A nanobody against an ANTAR domain-containing protein

The surface this nanobody covered was a helical face of an ANTAR domain-containing protein from Candidatus Scatomorpha, where hydrophobic and aromatic side chains lay among charged ones. Every structure and every change in binding that follows was computed, and none was measured.

The target sequence: MLVEEIRLVNRAKLILIKMRGMSEGEAHRFIVRSAMDRCVRKRAVAQEIIDYHEKYEEKRGSTRNAEGNSHRP

The starting nanobody: QVKLEESGGGLVQAGGSLRLSCAASGSISSILNMGWFRQAPGKEREFVADILWLLGLTYYADSVKGRFTIYRDNYKNTVYLQMNSLKPEDTAVYYCNAYVKAIDKDYWGQGTQVTVSS

In silico complex, binder last:
């Protein structure tokens, strides 16, 4: 229970460091402050960051082929 | 269902500025993030900017960092894209996007044209 929340928070911190250039301390403070400001658990903040990161990876790789792939053989 | 309505596109000279707006309506309580993509003629649609709905964190494509700013109105379901220092290569149709994680679904606006003349 507490161990799982720590794992999610650590994953979210790593994402914030990679994607936003935060220091570890900045990422930690952001998660704690956001949880306090939103009146939610740190797990909920961490989960949103993780969910977005998964979607963001897809978005950056997405291609719109309205008429099919222009890379036809 | 989520409905998105873009506005604010137009013709502007290089170095100029525009602000795009995207109003969301419908089942908006479950939106994870909103943002903008763009598509120039003959090119693939590309990511421009995102904002997390709850947390307000922002993300940008490298090509627009420092020139574009995405933000939301805390009292409206509207996201804005402030575009400064515009270049001819920014010319594209800009599409508002909203993602709902619970159903793994993207919603798209109909697009607004931005044209930057040299």
């Amino acid at each position: 229970m507490l161990v799982e929340e720590i794992r999610l928070v650590n994953r979210a911190k790593l994402i914030l460091i990679k994607m936003r250039g935060m220091s570890e301390g900045e990422a930690h403070r952001f998660i704690v402050r956001s949880a306090m400001d939103r009146c939610v658990r740190k797990r909920a903040v961490a989960q949103e960051i993780i969910d977005y990161h998964e979607k963001y990876e897809e978005k950056r790789g997405s291609t719109r082929n309205a008429e099919g792939n222009s890379h036809r053989p | 269902q989520v409905k998105l309505e873009e506005s604010g596109g137009g013709l502007v000279q290089a170095g100029g500025s525009l602000r795009l707006s995207c109003a969301a309506s419908g089942s908006i309580s479950s939106i994870l993030n909103m943002g903008w993509f763009r598509q120039a003629p003959g090119k693939e649609r590309e990511f421009v900017a995102d904002i997390l709905w709850l947390l307000g964190l922002t993300y940008y494509a490298d090509s627009v960092k420092g020139r574009f700013t995405i933000y939301r109105d805390n009292y409206k379901n509207t996201v804005y894209l402030q575009m400064n220092s515009l270049k001819p290569e920014d010319t594209a149709v800009y599409y508002c996007n909203a993602y709902v994680k619970a159903i793994d679904k993207d919603y798209w606006g109909q697009g607004t044209q931005v044209t930057v003349s040299s």

Numbering runs sequentially along each chain, without an antibody scheme. At the start, the nanobody's CDR2 lay across the target's R20, F30, I49 and Y52, while its CDR3 reached D51 and K55. Each design was made from the best so far, the incumbent, and compared with it. Changed positions always belong to the binder, and the residues they touch belong to the target.

1. We begin in CDR2, with D to N at position 50, L to N at 55 and Y to I at 59. D50 had hydrogen-bonded to Y52 and formed a salt bridge with K59, L55 had touched F30, V45, E48 and I49, and Y59 had lain against M19, R20, Y52 and Y56. Predicted binding trailed that of the starting incumbent. No reliable pose emerged, and the loss could not be divided among the missing charge, leucine and ring.

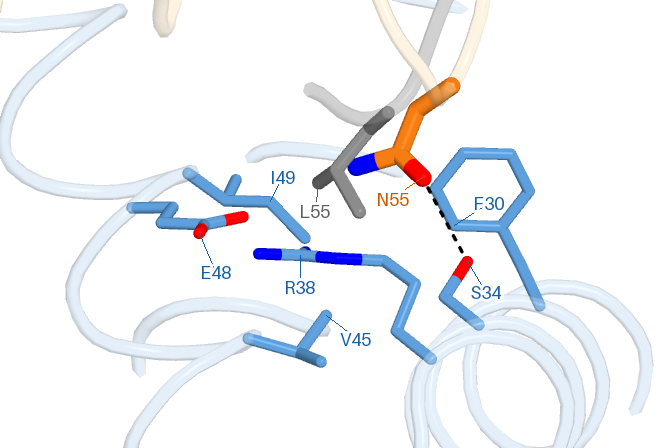
L to N at position 55 near F30, V45 and I49, with the old side chain gray, the new one orange and target residues blue. Each close-up shows one of several predicted models, with close polar atoms joined by dashes; some don't hold up in repeat predictions, and the text doesn't count them.

2. Next came N to W at position 97, in CDR3, where the asparagine had only grazed K59. Modelled binding was stronger, and this design became the incumbent. The tryptophan rested against K55 and K59, probably because a broad ring suits the long carbon stems of lysines. The binder's D50 and L57 also gained backbone hydrogen bonds to Y52, although its L32 and L55 gave up some packing.

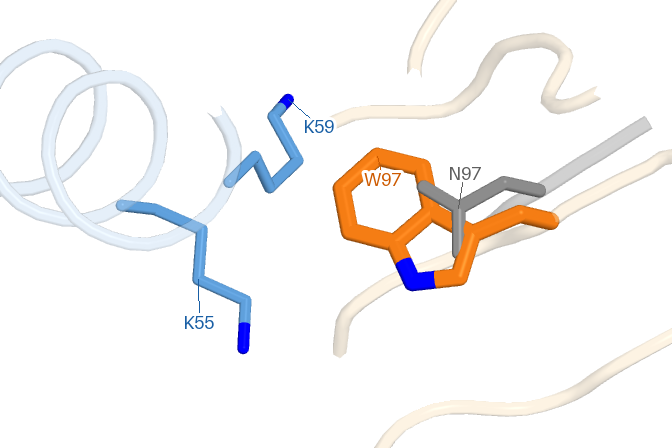
N to W at position 97, beside the target's K55 and K59.

3. This design combined L to N at position 55, L to S at 57 and D to K at 106. The leucines had between them covered L16, R20, F30, I49 and Y52, and D106, in CDR3, had paired with K55. Owing to these changes, the predicted complex weakened sharply. It could not be placed with confidence. Stripping hydrophobic cover and setting lysine opposite lysine were both plausible causes.

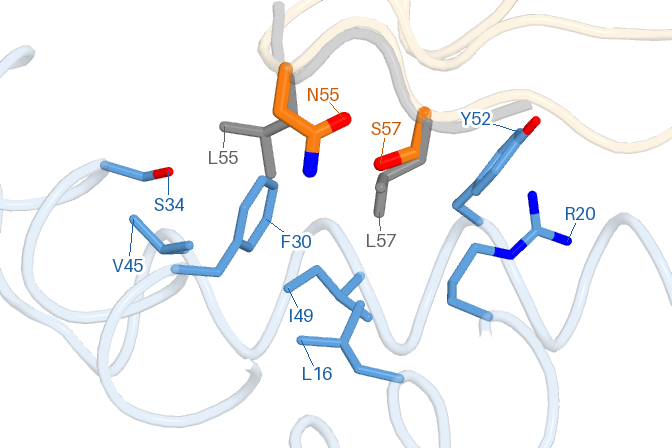
L to N at 55 and L to S at 57, laid onto the earlier pose near L16, F30 and I49.

4. Now take T to G at position 58, a CDR2 residue that had made a backbone hydrogen bond with R20. The change seemed to diminish predicted affinity greatly. The model found no dependable arrangement. Glycine keeps its backbone groups, so the cost may have come from a more flexible chain.

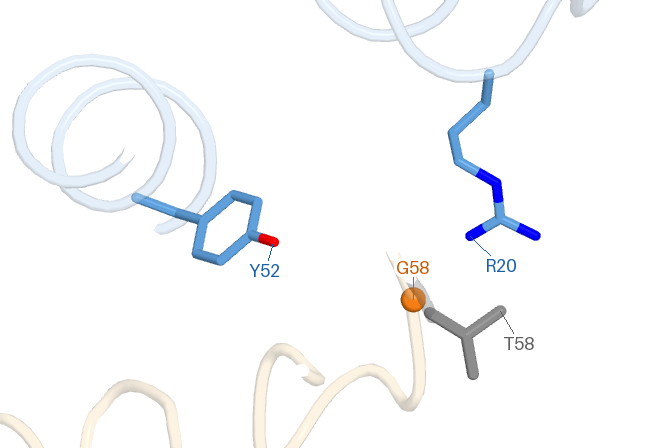
T to G at position 58, near the target's R20 and Y52.

5. One residue along came Y to W at position 59. The tyrosine had touched M19, Y52 and Y56, with hydrogen bonds to H53 and, through backbone, Y52. Against the incumbent, this was predicted to leave a much poorer binder. Its pose was uncertain. Tryptophan is aromatic too, but its different shape and missing hydroxyl probably fitted this spot badly.

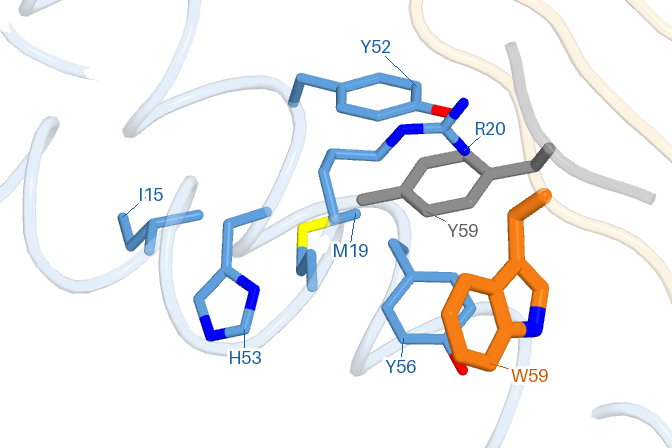
Y to W at position 59, among the target's M19, Y52, H53 and Y56.

6. Still in CDR2, we had I to P at position 51, L to V at 52 and L to I at 54. I51 had brushed Y52, L52 had leaned on it, and L54 had met R38. Computed binding fell far behind that of the incumbent. No trustworthy pose was found. Proline and the beta-branched replacements all restrict the backbone and may have distorted the loop, but none was tested alone.

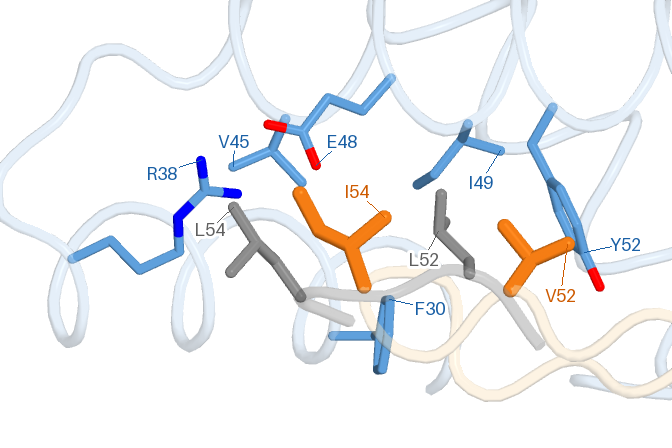
L to V at 52 and L to I at 54, laid onto the earlier pose near R38, E48 and Y52.

7. Consider L to Y at position 57, where the leucine had nestled among L16, R20, F30 and Y52. Here the expected binding was much weaker than the incumbent's. The docking was unresolved. Taken with the serine of design 3, this suggested a space suited to a medium-sized hydrophobic side chain, though only the tyrosine was tried by itself.

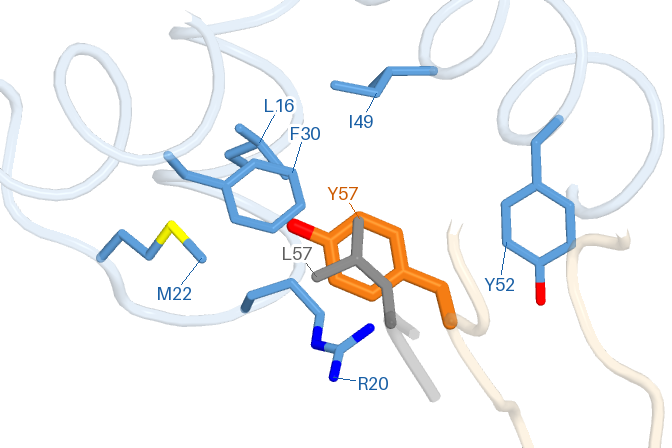
L to Y at position 57, among the target's L16, R20, F30 and Y52.

8. Then came D to E at position 50, whose aspartate had hydrogen-bonded to Y52 and paired with K59. With this change, the modelled complex weakened severely. No convincing pose remained. Notice that the charge was preserved, so the extra methylene presumably put the carboxylate out of register with its partners.

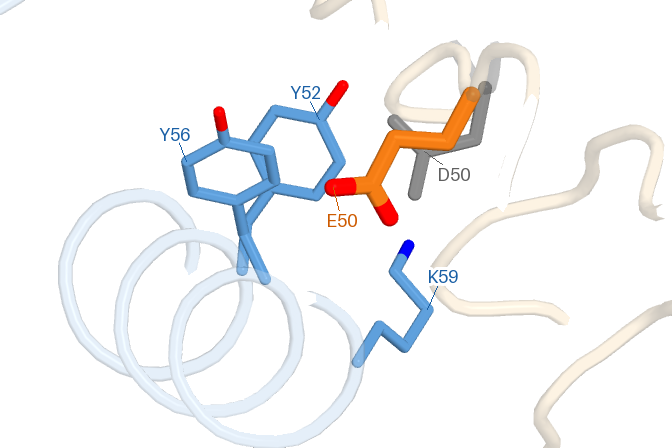
D to E at position 50, laid onto the earlier pose beside Y52, Y56 and K59.

9. We return to the tyrosine that had contacted M19, Y52, H53 and Y56, with Y to G at position 59. This appeared to cut predicted affinity heavily. Glycine retained only the backbone hydrogen bond to Y52, and the binder's D50 lost its own backbone bond to that residue. The ring's packing and the bond to H53 were probably what was missed.

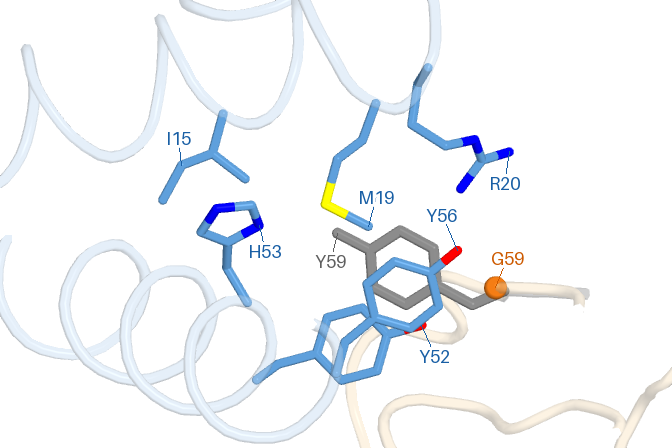
Y to G at position 59, with the target's M19, Y52, H53 and Y56.

10. The next change was L to N at position 54, where the leucine had rested on R38. It was predicted to make a better binder, and it joined W97 in the new incumbent. The asparagine kept the R38 contact and added a hydrogen bond to E48. Between charged target residues, an amide likely offered more than a hydrocarbon could.

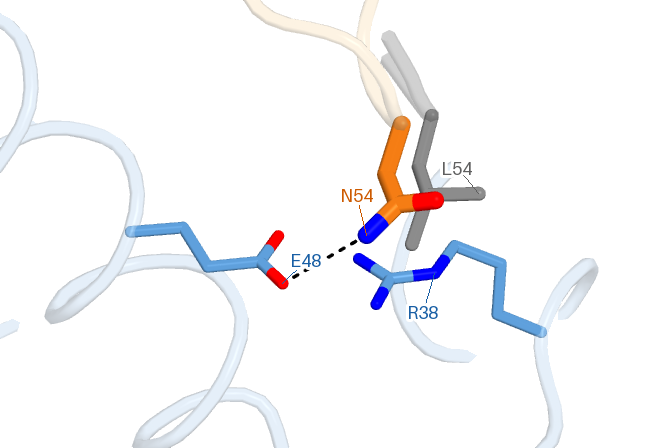
L to N at position 54, beside the target's R38 and E48.

11. This design carried T to I at position 58. In the incumbent, the threonine had hydrogen-bonded to R20 through both backbone and side chain. The variant's predicted binding lagged behind. Isoleucine merely skimmed M19, R20 and Y52, and new packing of the binder's L57 on I49 did not compensate. As with glycine, losing threonine's hydroxyl may have mattered.

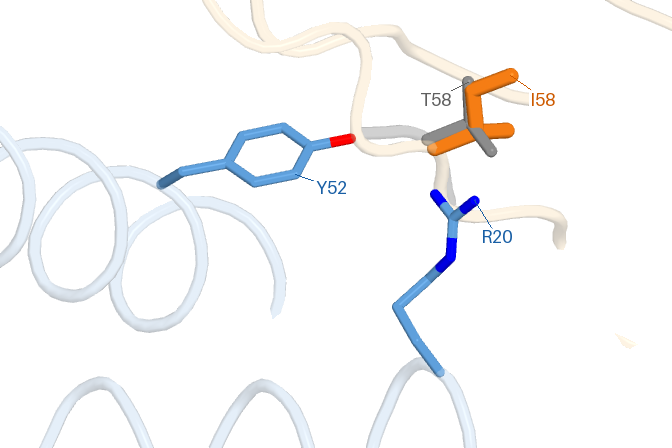
T to I at position 58, near the target's R20 and Y52.

12. Here we had L to I at position 55, Y to F at 59 and D to K at 106. L55 had touched F30, V45 and I49, Y59 had bonded to Y52 and H53, and D106 had paired with K55. Computed binding was far weaker. The pose shifted, and the binder's framework residues F37 and F47 lost their contacts. Isoleucine kept the leucine's partners and added S34, but the hydrogen bonds at 59 and the salt bridge at 106 vanished, making those changes the likelier culprits.

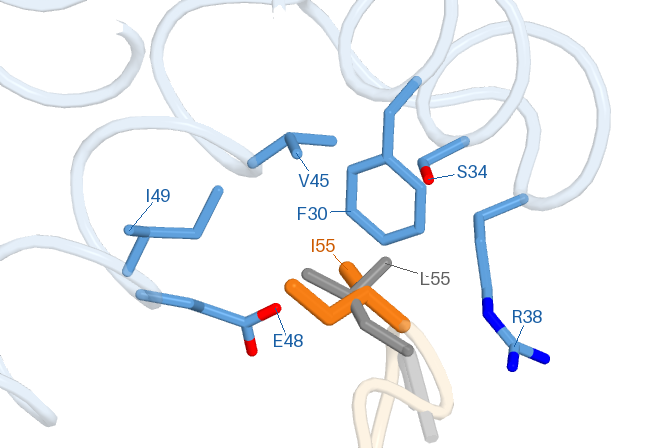
L to I at position 55, near the target's F30, S34, V45 and I49.

13. Moving to CDR1, we come to L to M at position 32, which had touched E48 and D51. The predicted complex stayed about as strong, and the incumbent stood. Methionine contacted D51 and Y52, in what looked like an even trade, while contacts with R20 were reshuffled elsewhere.

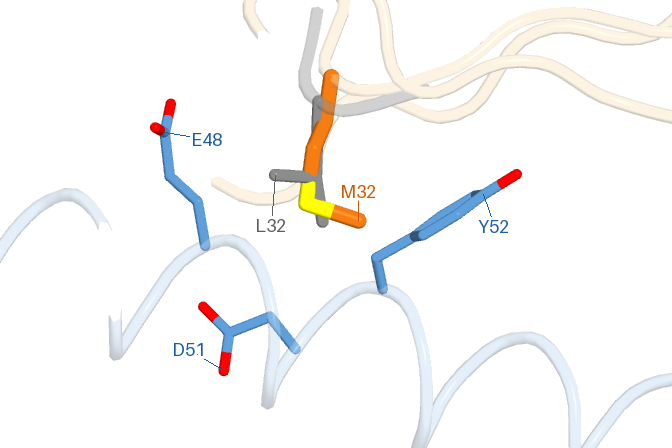
L to M at position 32, beside the target's E48, D51 and Y52.

14. Its neighbor followed, with N to I at position 33, where the asparagine had lain against Y52. This seemed to leave modelled affinity intact, and it was not adopted. Isoleucine reached K55 as well as Y52. That gain may have been offset, since the binder's L32 left D51 and its N54 lost the hydrogen bond to E48.

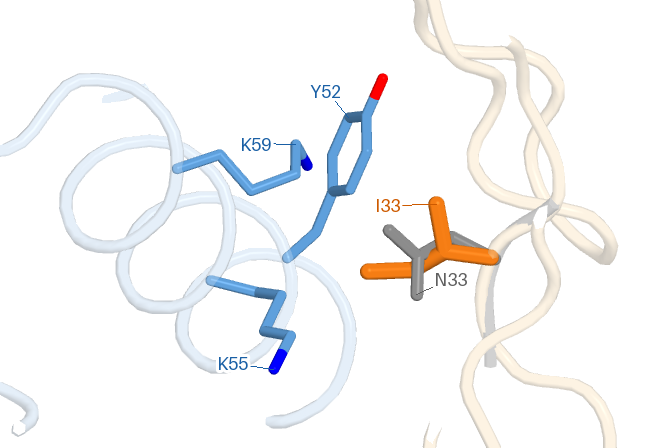
N to I at position 33, near the target's Y52, K55 and K59.

15. D to E at position 50 was then tried on the incumbent carrying N54, where the aspartate still engaged Y52 and K59. The prediction was for a far poorer binder. Once more the pose was undetermined, reinforcing the inference that side-chain length mattered here.

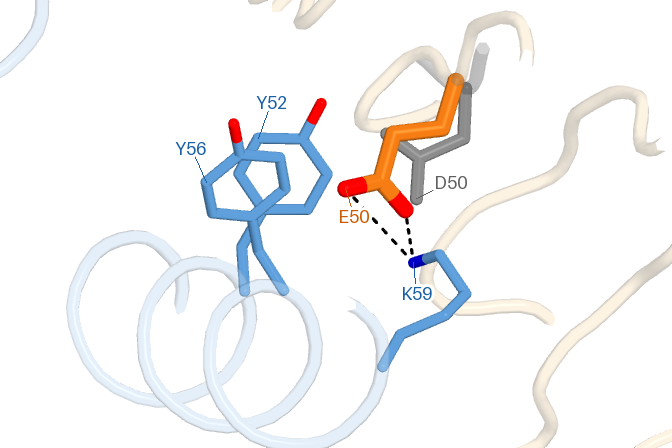
D to E at position 50, with the target's Y52, Y56 and K59.

16. That same link to Y52 and K59 was altered by D to H at position 50. Expected binding fell well short of the incumbent's. Histidine packed against Y52 and Y56 and kept the backbone bond, but lost the side-chain hydrogen bond and the salt bridge. K59 paired with the binder's D106 instead. Together with glutamate, this suggested a need for both negative charge and short reach.

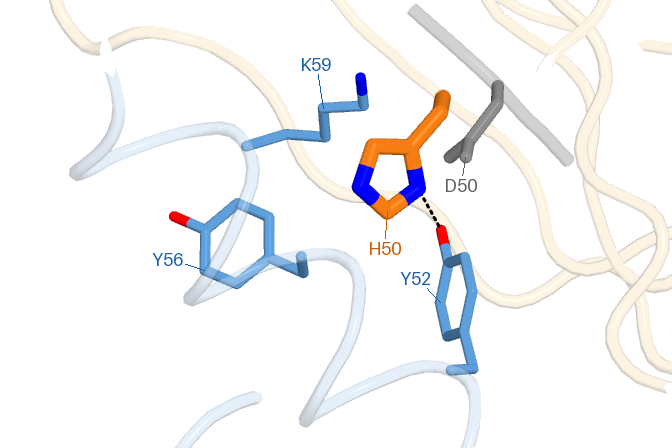
D to H at position 50, with the target's Y52, Y56 and K59.

17. This design joined L to F at position 52, L to S at 55 and K to S at 101, in CDR3. L52 had touched I49 and Y52, L55 had covered F30, V45 and I49, and K101 had met D51. Predicted binding was much weaker. No credible pose emerged. A polar residue at 55 had again accompanied a loss, though crowding at 52 or the missing lysine could have contributed.

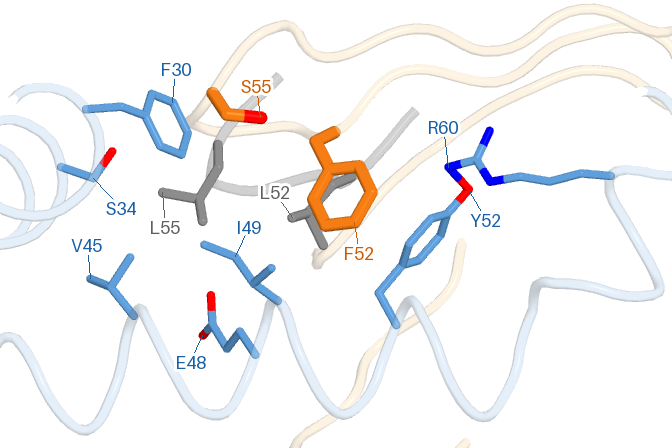
L to F at 52 and L to S at 55, near the target's F30, I49 and Y52.

18. Now take L to M at position 32, N to I at 33 and W to N at 97. L32 had touched E48 and D51, N33 had touched Y52, and W97 had rested on K55 and K59. The computed complex strengthened, and this became the incumbent. M32 spanned E48, D51 and Y52, I33 met Y52 and K55, and the restored N97 hardly reached K59. The binder's L52, L55 and L57 gained packing, while its K101 left D51. Each CDR1 change had been neutral alone, and tryptophan had earlier helped, so the credit belonged to the combination. Perhaps I33 took over the tryptophan's role at K55.

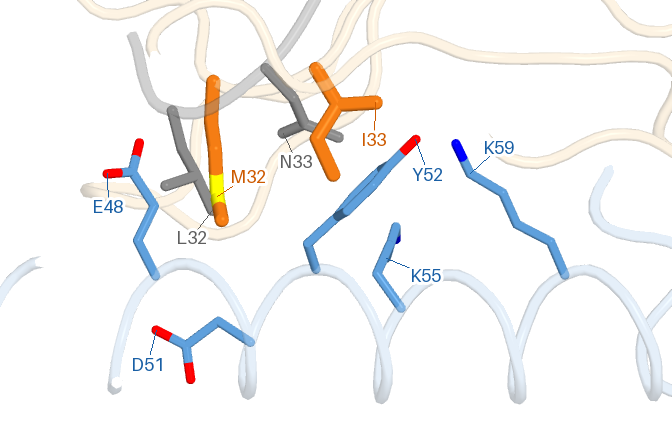
L to M at 32 and N to I at 33, near the target's E48, D51, Y52 and K55.

19. Back in CDR2 came I to R at position 51, L to K at 52 and T to F at 58. I51 had grazed Y52, L52 had touched E48 and Y52, and T58 had bonded to R20. These changes seemed to lower predicted affinity. R51 stayed peripheral, and K52 formed a salt bridge with E48, but the binder's M32 and N54 lost their hold on that glutamate. F58 kept the backbone bond to R20 without the side-chain one. The new salt bridge may simply have displaced useful contacts.

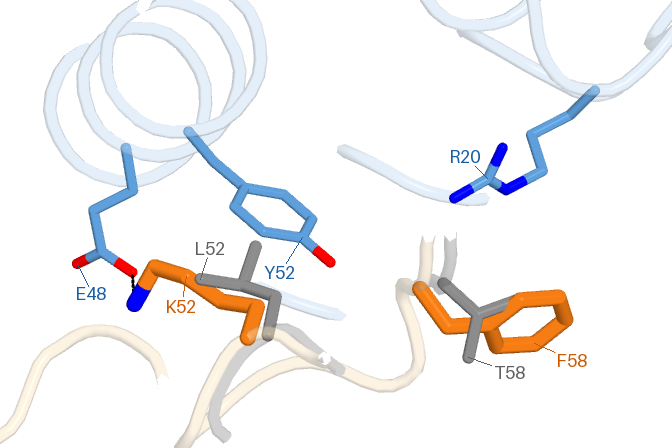
L to K at 52 and T to F at 58, near the target's R20, E48 and Y52.

The best overall was design 18, which differed from the start by L to M at 32, N to I at 33 and L to N at 54. Its interface was modelled with confidence, and it was predicted to bind far better than the starting nanobody.

Its sequence: QVKLEESGGGLVQAGGSLRLSCAASGSISSIMIMGWFRQAPGKEREFVADILWNLGLTYYADSVKGRFTIYRDNYKNTVYLQMNSLKPEDTAVYYCNAYVKAIDKDYWGQGTQVTVSS

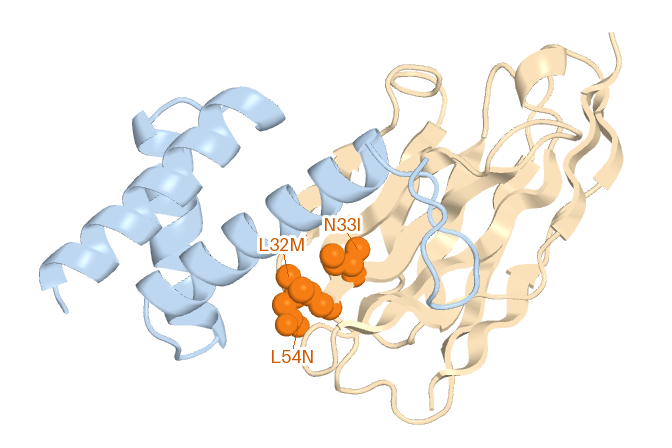
The final complex, with the target pale blue, the binder pale orange and side chains that differ from the start as orange spheres.

So what did this target want? The predictions favored a CDR2 fitted closely around the target's Y52. On the binder, that meant a short acid at 50 for Y52 and K59, threonine at 58 for R20, and tyrosine at 59 for M19, H53 and Y56. They favored leucines at 55 and 57 over the hydrophobic patch around F30 and I49, and a polar asparagine at 54 beside R38 and E48. Around this core, they favored M32 and I33 together with N97. Leucine at 52 and an acid at 106 facing K55 were retained, though neither was tested alone.

The predictions argued against lengthening or neutralizing the binder's D50, replacing its T58 or Y59, and putting a bulky ring at 57. Less directly, they disfavored polar residues at 55 and 57 and a positive charge at 106.